# Minibinder design review: an Actinomycetota nuclear transport factor 2 family protein

Target sequence: MQLTDGDRIRGLLGTYCRLIDAGDFAGVGALMADAVLRAEDGTPLATGAAEVERLYAGLVRLHEDGTPGTQHVVANTAFAEPAADGSVVATSAYLVFQAVAAVPLQPIVTGTYVDTFAPDHGGIGWHFAERRFGVGRSGVLDHHLTIEL

Starting binder: MDLEEFLEKVLSVPYTEEGYRAFFEEGRRENKDDPKAFAAYAVAAMIFARARRLGNSREELRRLLEERLGAFLS

Structure prediction before any mutation:
């Protein structure tokens, strides 16, 4: 079986979901090691592995089992045509569900990721270059985030 | 750092895109060993971005920051 570039990029999106839902903030940092995370207006929020880990560790609540009790789903990914430098912008919806001890499974937030992926040097792989957070809708975030967005 | 101290710092910044972006960058840099404080500056940047898109005044921005960061920084 031969994976397309789209398959490989969707693999990175899936890896992000698995890492964040495991509470593996160091893993998220490593995944985003060459990336900048930006607010909707482009303002940098975190750059590189250490700052990305720091951001998630400060913002995301961990529960008794050492995880956020969440399941992130990234879906409906649309790819723009590659830029001249070979980078690709992917726009995705994200949905987050949570179940913790006192709270049955429920959706807690939806939103948009506008992600830029760059090709790996000398290979067929890809890596995150940027994640821009779009406007979303929130339910009950008290059990997931230390601050409501 | 508590909420009142944070708000005093934010309100001392000129209400311009350049001023606030510099403030957020410095805040992240100064708090690289404190994930909670680091996250507070990142969330403030997100709130600022939204407030600018919506055309909110500086007073409205202050109220949003107080509302959203109050429990976190208390």
């Amino acid at each position: 079986m031969q994976l397309t570039d789209g398959d490989r990029i969707r693999g990175l999106l899936g890896t992000y979901c698995r890492l964040i839902d495991a509470g593996d903030f160091a893993g998220v940092g490593a995944l985003m090691a060459d990336a900048v995370l930006r607010a909707e207006d482009g303002t940098p929020l975190a750059t590189g592995a250490a700052e990305v880990e720091r951001l998630y560790a400060g913002l995301v609540r961990l529960h008794e089992d050492g995880t956020p009790g969440t399941q992130h789903v990234v879906a409906n990914t649309a790819f723009a045509e590659p830029a001249a430098d070979g980078s690709v912008v992917a726009t995705s919806a994200y949905l987050v569900f949570q179940a913790v001890a006192a709270v049955p499974l429920q959706p807690i937030v939806t939103g948009t990721y506008v992600d830029t992926f760059a090709p790996d040097h000398g290979g067929i792989g890809w890596h995150f270059a940027e994640r821009r957070f779009g406007v979303g809708r929130s339910g009950v975030l008290d059990h997931h985030l230390t601050i409501e967005l | 750092m508590d909420l009142e101290e944070f708000l005093e710092k934010v309100l001392s910044v000129p209400y311009t895109e350049e001023g606030y972006r510099a403030f957020f960058e410095e805040g992240r840099r100064e708090n690289k060993d404190d994930p909670k404080a680091f996250a507070a500056y990142a969330v403030a940047a997100m709130i600022f971005a939204r407030a600018r898109r919506l055309g909110n005044s500086r007073e409205e921005l202050r109220r949003l920051l107080e509302e959203r960061l109050g429990a976190f920084l208390s």

All structures and binding effects here are computed, not measured, and may be mistaken.

## Pro35His

In silico, the Pro35His variant's affinity declines relative to the starting design, the first incumbent. In the binder's third helix, histidine rests against target Arg54 and Ala57 just as proline does, so the contacts leave the decline unexplained.

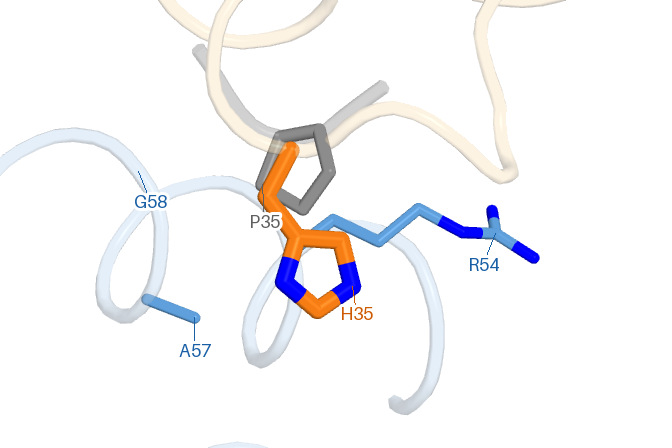
Pro35His, with the old side chain gray, the new one orange, and target Arg54, Ala57 and Gly58 blue. The close-ups each come from a single predicted structure, whose polar contacts are dashed; the description keeps to bonds found in a majority of the models.

## Pro35Asn + Phe48Tyr + Arg53Glu

With these substitutions in place, the binder appears to underperform the incumbent badly. Binder Arg53 forms a salt bridge with target Glu40, and glutamate turns that into a meeting of like charges. Asn35 only grazes the target, and Tyr48 has no lasting contact. Repulsion is a plausible cause, though it is not isolated.

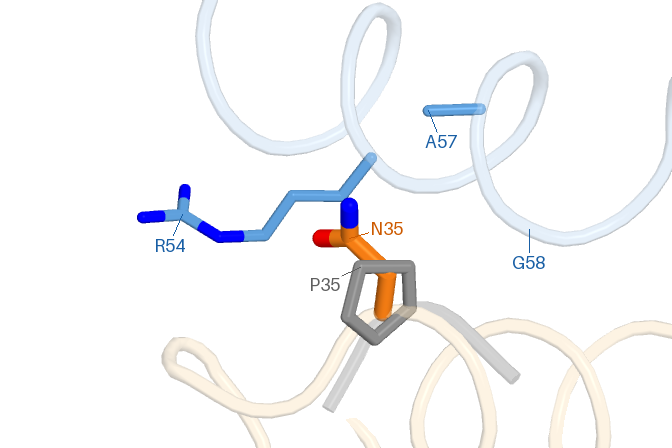
Pro35Asn beside target Arg54, Ala57 and Gly58.

## Glu25Val + Arg50Gln + Leu69Gln

Checked in silico, this combination looks like an upgrade and becomes the incumbent. In the binder's second helix, Val25 gains a nonpolar contact with target Pro44, where glutamate has no steady partner. Gln50 gives up a hydrogen bond to the backbone of target Leu149, and Gln69 leaves target Ile147. The pose shifts, bringing binder Leu3 and Phe6 onto target Leu149 and binder Met46 onto target Ala39. The added hydrophobic packing may outweigh the losses, but no single substitution can take credit.

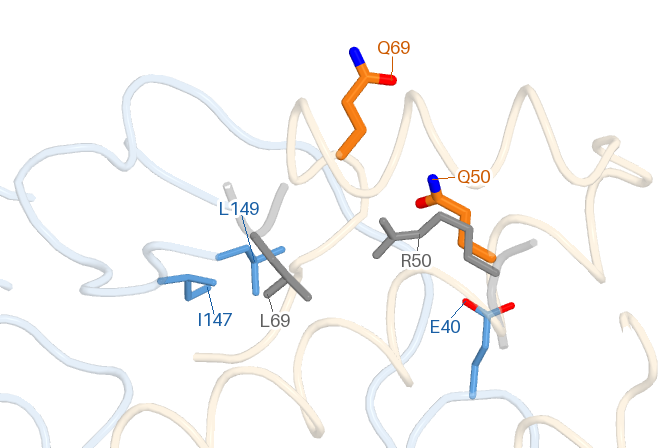
Arg50Gln and Leu69Gln with target Glu40, Ile147 and Leu149.

## Arg21Phe + Phe24Met + Pro35Val

Predicted affinity falls far below the incumbent's. Binder Arg21 hydrogen-bonds to target Thr43 and the backbone of target Asp41; phenylalanine still lies against the threonine but cannot donate those bonds. Met24 has no steady contact, while Val35 adds one with target Gly58. The lost polar anchoring probably contributes.

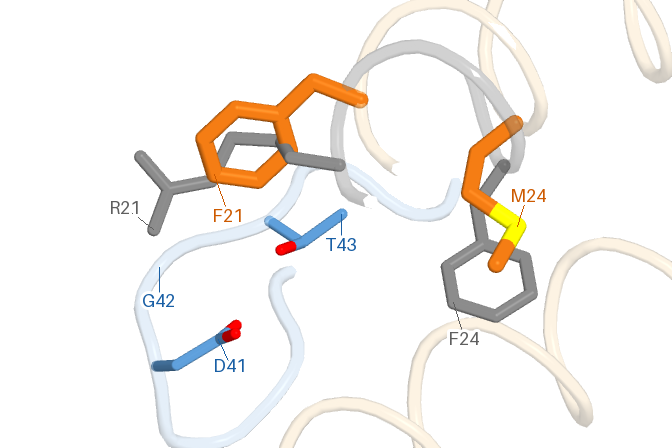
Arg21Phe and Phe24Met near target Asp41, Gly42 and Thr43.

## Arg28Tyr + Leu73Tyr

With both tyrosines in place, the binder appears far weaker than the incumbent, and no reliable pose emerges. In the incumbent, Arg28 bonds to the backbone of target Pro44 and Leu45 and pairs with target Glu51, while Leu73 sits among target Leu55, Leu59 and Phe133. A bulky, uncharged ring could disrupt either site.

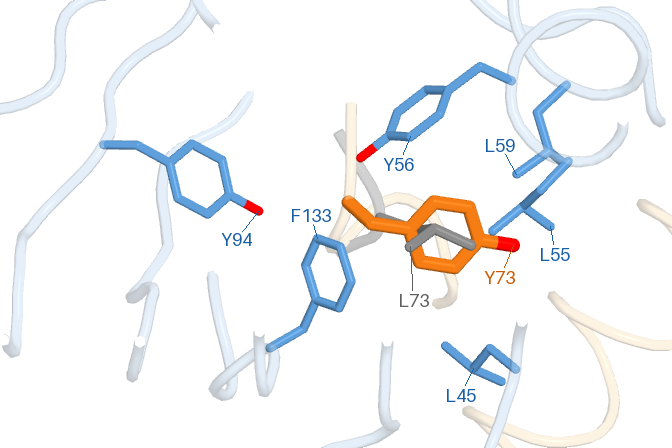
Leu73Tyr among target Leu45, Leu55, Leu59 and Phe133.

## Arg21Gln + Gly70Pro

In silico, this pair looks like a downgrade. Binder Gln21 touches target Thr43 but here makes none of arginine's hydrogen bonds. Position 70 has no steady contact before or after, although proline could restrict the binder's C-terminal loop, where Arg68 loses its packing against target Ile147.

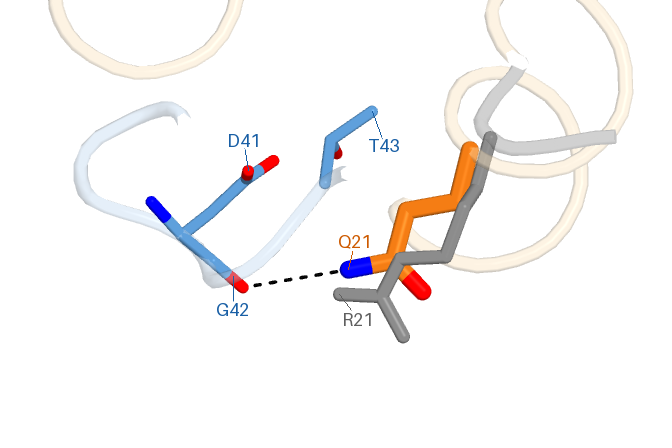
Arg21Gln beside target Asp41, Gly42 and Thr43.

## Thr16Glu

The Thr16Glu variant's computed affinity improves over the incumbent's, and the substitution is carried forward. Neither residue at this loop position holds a target contact, so the effect is presumably indirect. Target Asp41 gains a hydrogen bond from binder Tyr20 and a salt bridge from binder Arg21, and binder Phe72 reaches target Val135. These may offset losses that include the bridge from binder Arg28 to target Glu51.

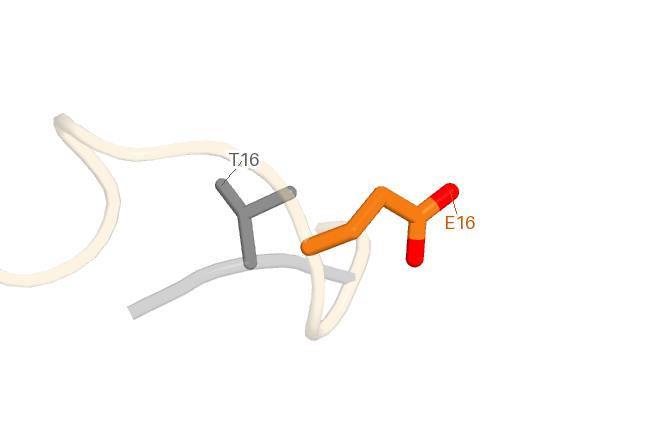
Thr16Glu, with no target residue near enough to draw.

## Ala49Ser + Leu73Ile

With this pair in place, the binder appears to underperform the incumbent. Ser49 keeps alanine's contact with target Asp41. Ile73 trades target Leu55 for target Leu45, which binder Met46 no longer touches. Isoleucine's branching may suit this hydrophobic patch less well, though serine could also be responsible.

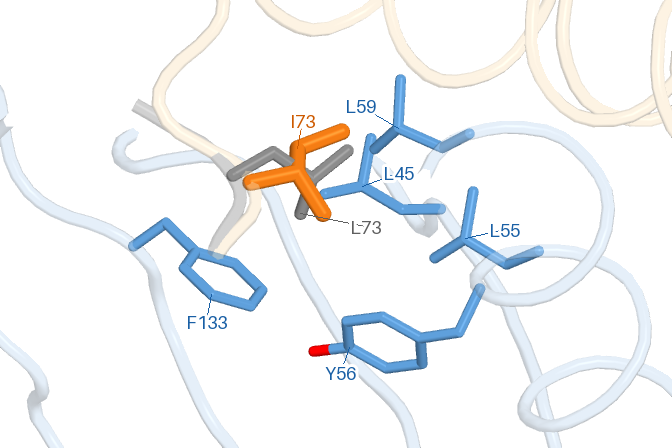
Leu73Ile among target Leu45, Leu55, Leu59 and Phe133.

## Arg21Tyr + Arg68Pro + Leu73Met

Checked computationally, this variant looks like a step down. Tyr21 loses arginine's hydrogen bonds and its salt bridge to target Asp41, and Pro68 loses the hydrogen bond to the backbone of target Ile147. Met73 keeps leucine's partners and adds target Leu45, so the polar losses are the likelier explanation.

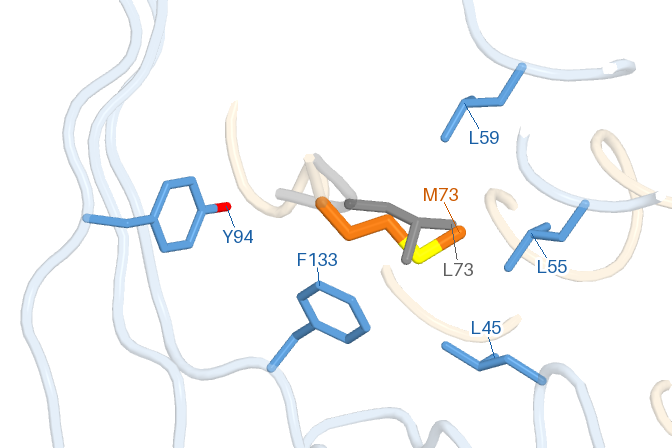
Leu73Met with target Leu45, Leu55, Leu59 and Phe133.

## Phe24Tyr

In silico, affinity declines with Phe24Tyr. Either ring merely brushes target Thr43, so the added hydroxyl gains nothing visible. Elsewhere, binder Lys36, Arg68 and Phe72 lose contacts with target Glu148, Ile147 and Gly136, respectively, for no evident local reason.

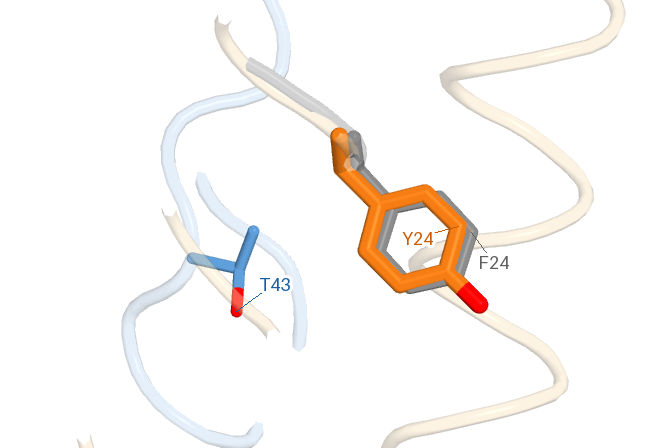
Phe24Tyr near target Thr43.

## Ala49Leu + Phe72Gly

Carrying these substitutions, the binder is predicted to trail the incumbent by a wide margin. Binder Phe72 lies along target Val135, Gly136 and Arg137, and its backbone bonds to target Tyr94. Glycine keeps none of this, and neighboring Leu73 slips off target Leu55. Leu49 still meets target Asp41, which suggests that the missing ring and a looser loop matter more.

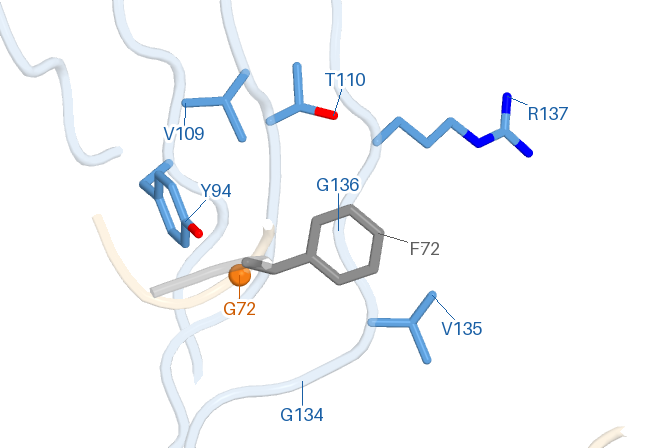
Phe72Gly with target Tyr94, Val135, Gly136 and Arg137.

## Ala45Thr + Ala49Asn + Gln50Arg

In silico, these third-helix substitutions look like a major downgrade. Thr45 settles against target Thr43 and Leu45, and Asn49 adds a hydrogen bond to target Asp41. The restored Arg50 only skims target Val135, without regaining its original bond. The contacts do not explain the drop: new interactions need not improve a design.

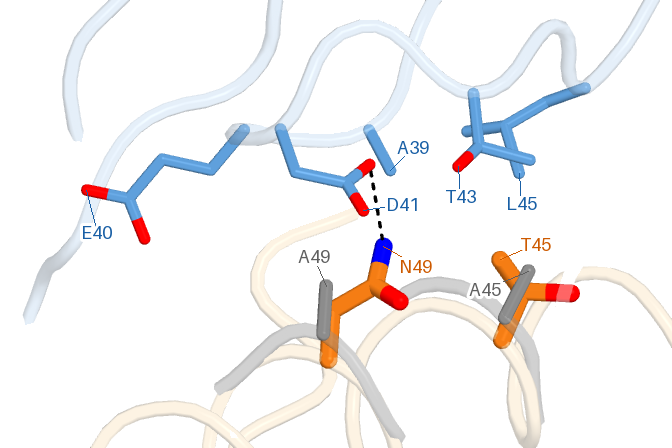
Ala49Asn and Ala45Thr near target Asp41, Thr43 and Leu45.

## Arg21Phe + Phe72Ile

Modelled affinity drops steeply relative to the incumbent. Phe21 again forfeits the polar bonds to target Asp41 and Thr43. Ile72 keeps the backbone bond to target Tyr94 but loses the ring's packing, and binder Ser74 loses its bond to target His72. Hydrophobicity alone may not suffice at either position.

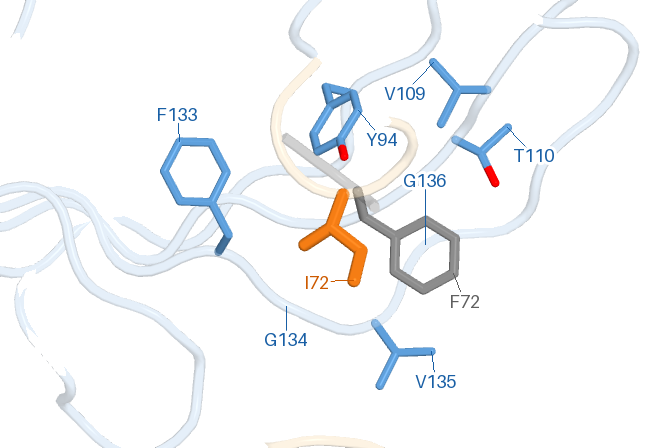
Phe72Ile with target Tyr94, Val135 and Gly136.

## Ala40Val

With Ala40Val in place, the binder appears to match the incumbent, which is retained. The larger side chain reaches target Ile147 and Leu149, but binder Arg68 stops packing against that isoleucine and binder Lys36 loses its bridge to target Glu148. Gains and losses may cancel.

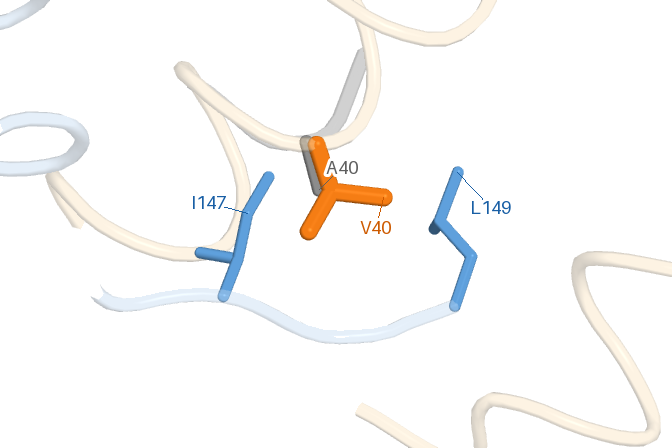
Ala40Val beside target Ile147 and Leu149.

## Met46Gly + Phe72Asp

Checked in silico, this pair looks like a severe downgrade, and the binder cannot be placed with confidence. Glycine removes the side chain that covers target Ala39, Leu45 and Phe133, and may destabilize the binder's third helix. Aspartate replaces a well-packed ring with a charge. Either could be costly.

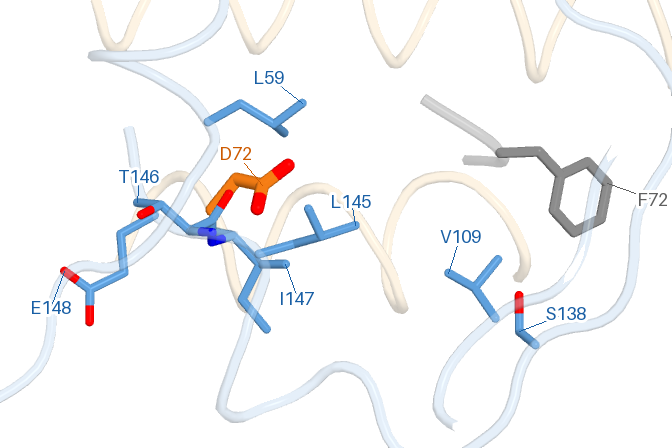
Phe72Asp laid onto the earlier design's pose, near target Leu59, Val109 and Ile147.

## Pro35Val + Arg68Glu

Computed affinity declines relative to the incumbent. Val35 contacts target Gly58 instead of target Arg54. Glu68 reverses a charge and loses arginine's hold on target Ile147, while binder Phe72 loses its bond to target Tyr94. A disturbed C-terminal loop is one plausible cause.

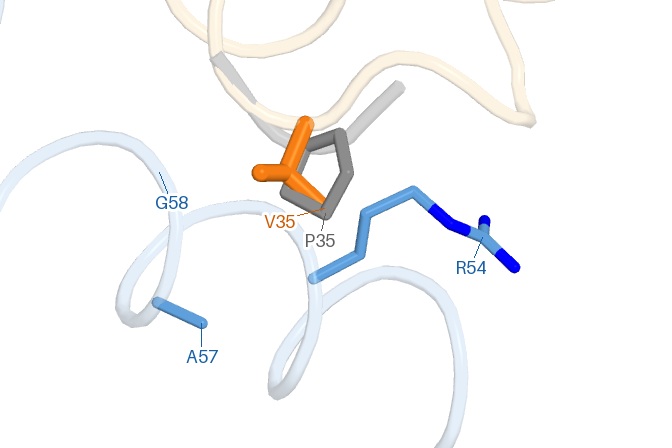
Pro35Val beside target Arg54, Ala57 and Gly58.

## Leu3Val + Arg21Gln

With these substitutions, the binder is predicted to outbind the incumbent and replaces it. In the first helix, Val3 rests on target Leu149, which leucine only grazes. Binder Leu7 joins it, and binder Ala40 meets target Ile147. Gln21 loses the salt bridge but, unlike in the earlier variant with Gly70Pro, keeps the hydrogen bonds to target Thr43 and the target Asp41 backbone. Those bonds may matter more than charge, although neither substitution is tested alone.

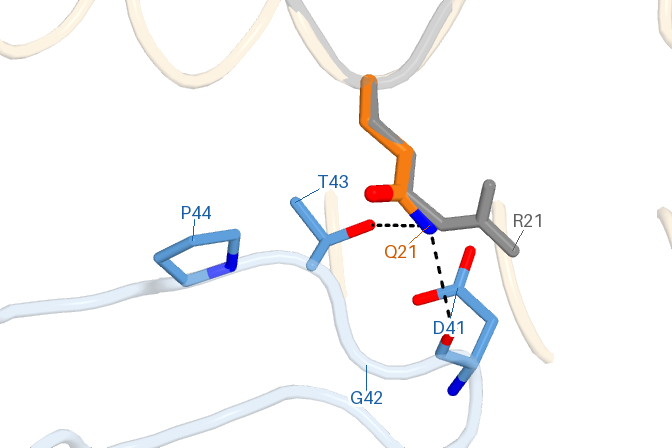
Arg21Gln with target Asp41, Gly42, Thr43 and Pro44.

## Leu7Lys + Lys32Tyr + Ala40Val

In silico, this combination looks like a wash and is not kept. Lys7 and Val40 preserve contacts with target Leu149 and Ile147, respectively. Tyr32 adds packing against target Glu51 and retains the bond to target Arg54, which comes from the binder's backbone and so may tolerate a different side chain.

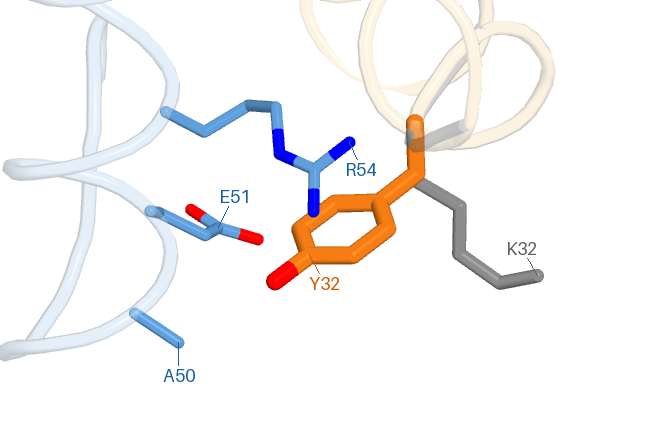
Lys32Tyr near target Ala50, Glu51 and Arg54.

## Ala45Met + Gly70His + Ser74Trp

Predicted affinity falls far below the incumbent's, with no trustworthy pose. The binder's terminal Ser74 hydrogen-bonds to target His72 and His144 and, through its backbone, to target Tyr16 and Tyr113. Tryptophan probably cannot fit this polar site, but all three substitutions add bulk close to the target and may share the blame.

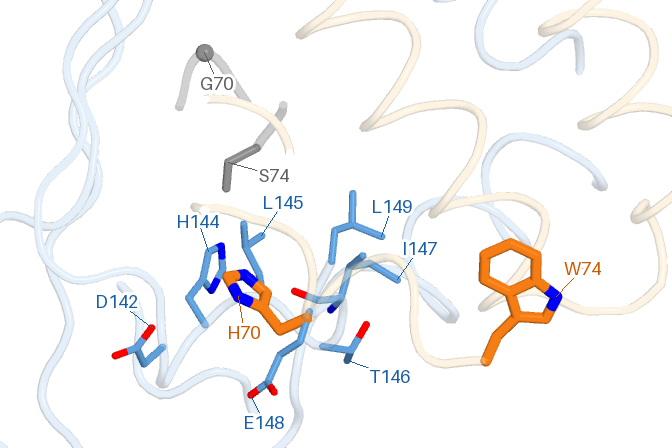
Ser74Trp and Gly70His laid onto the earlier design's pose, near target Asp142, His144 and Ile147.

## The final design and what the predictions favor

The best design carries Leu3Val + Thr16Glu + Arg21Gln + Glu25Val + Arg50Gln + Leu69Gln. It has a confidently modelled interface and is predicted to bind far better than the start.

Final binder: MDVEEFLEKVLSVPYEEEGYQAFFVEGRRENKDDPKAFAAYAVAAMIFAQARRLGNSREELRRLLEERQGAFLS

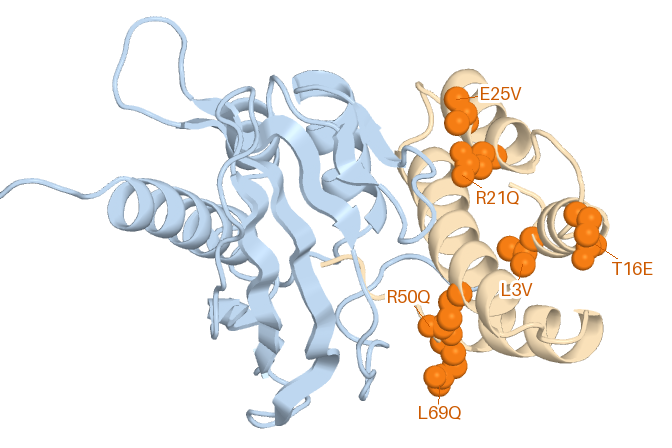
The final complex, with the target pale blue, the binder pale orange, and side chains that differ from the start as orange spheres.

The predictions favor a binder whose C-terminal loop fits closely: an aromatic ring at 72 along target Val135 to Arg137, leucine at 73 against target Leu55, Leu59 and Phe133, and a small polar residue at 74. Binder Phe38 and Met46 extend that hydrophobic cover, while nonpolar residues at 3 and 6 meet target Leu149 and valine at 25 meets target Pro44.

Around this packing, the favored designs place hydrogen-bond donors at binder positions 20 and 21 for the target's Asp41 to Thr43 loop. They keep arginines at 28 and 68 for the target's backbone, arginine at 53 for target Glu40, proline at 35, and glutamate at 16, outside the interface.

The predictions disfavor histidine at 35 and tyrosine at 24. Less certainly, because these changes come only in combinations, they also disfavor aromatics at 21, acids at 53 or 68, loss of the large side chains at 46 and 72, and bulky rings at 73 or 74.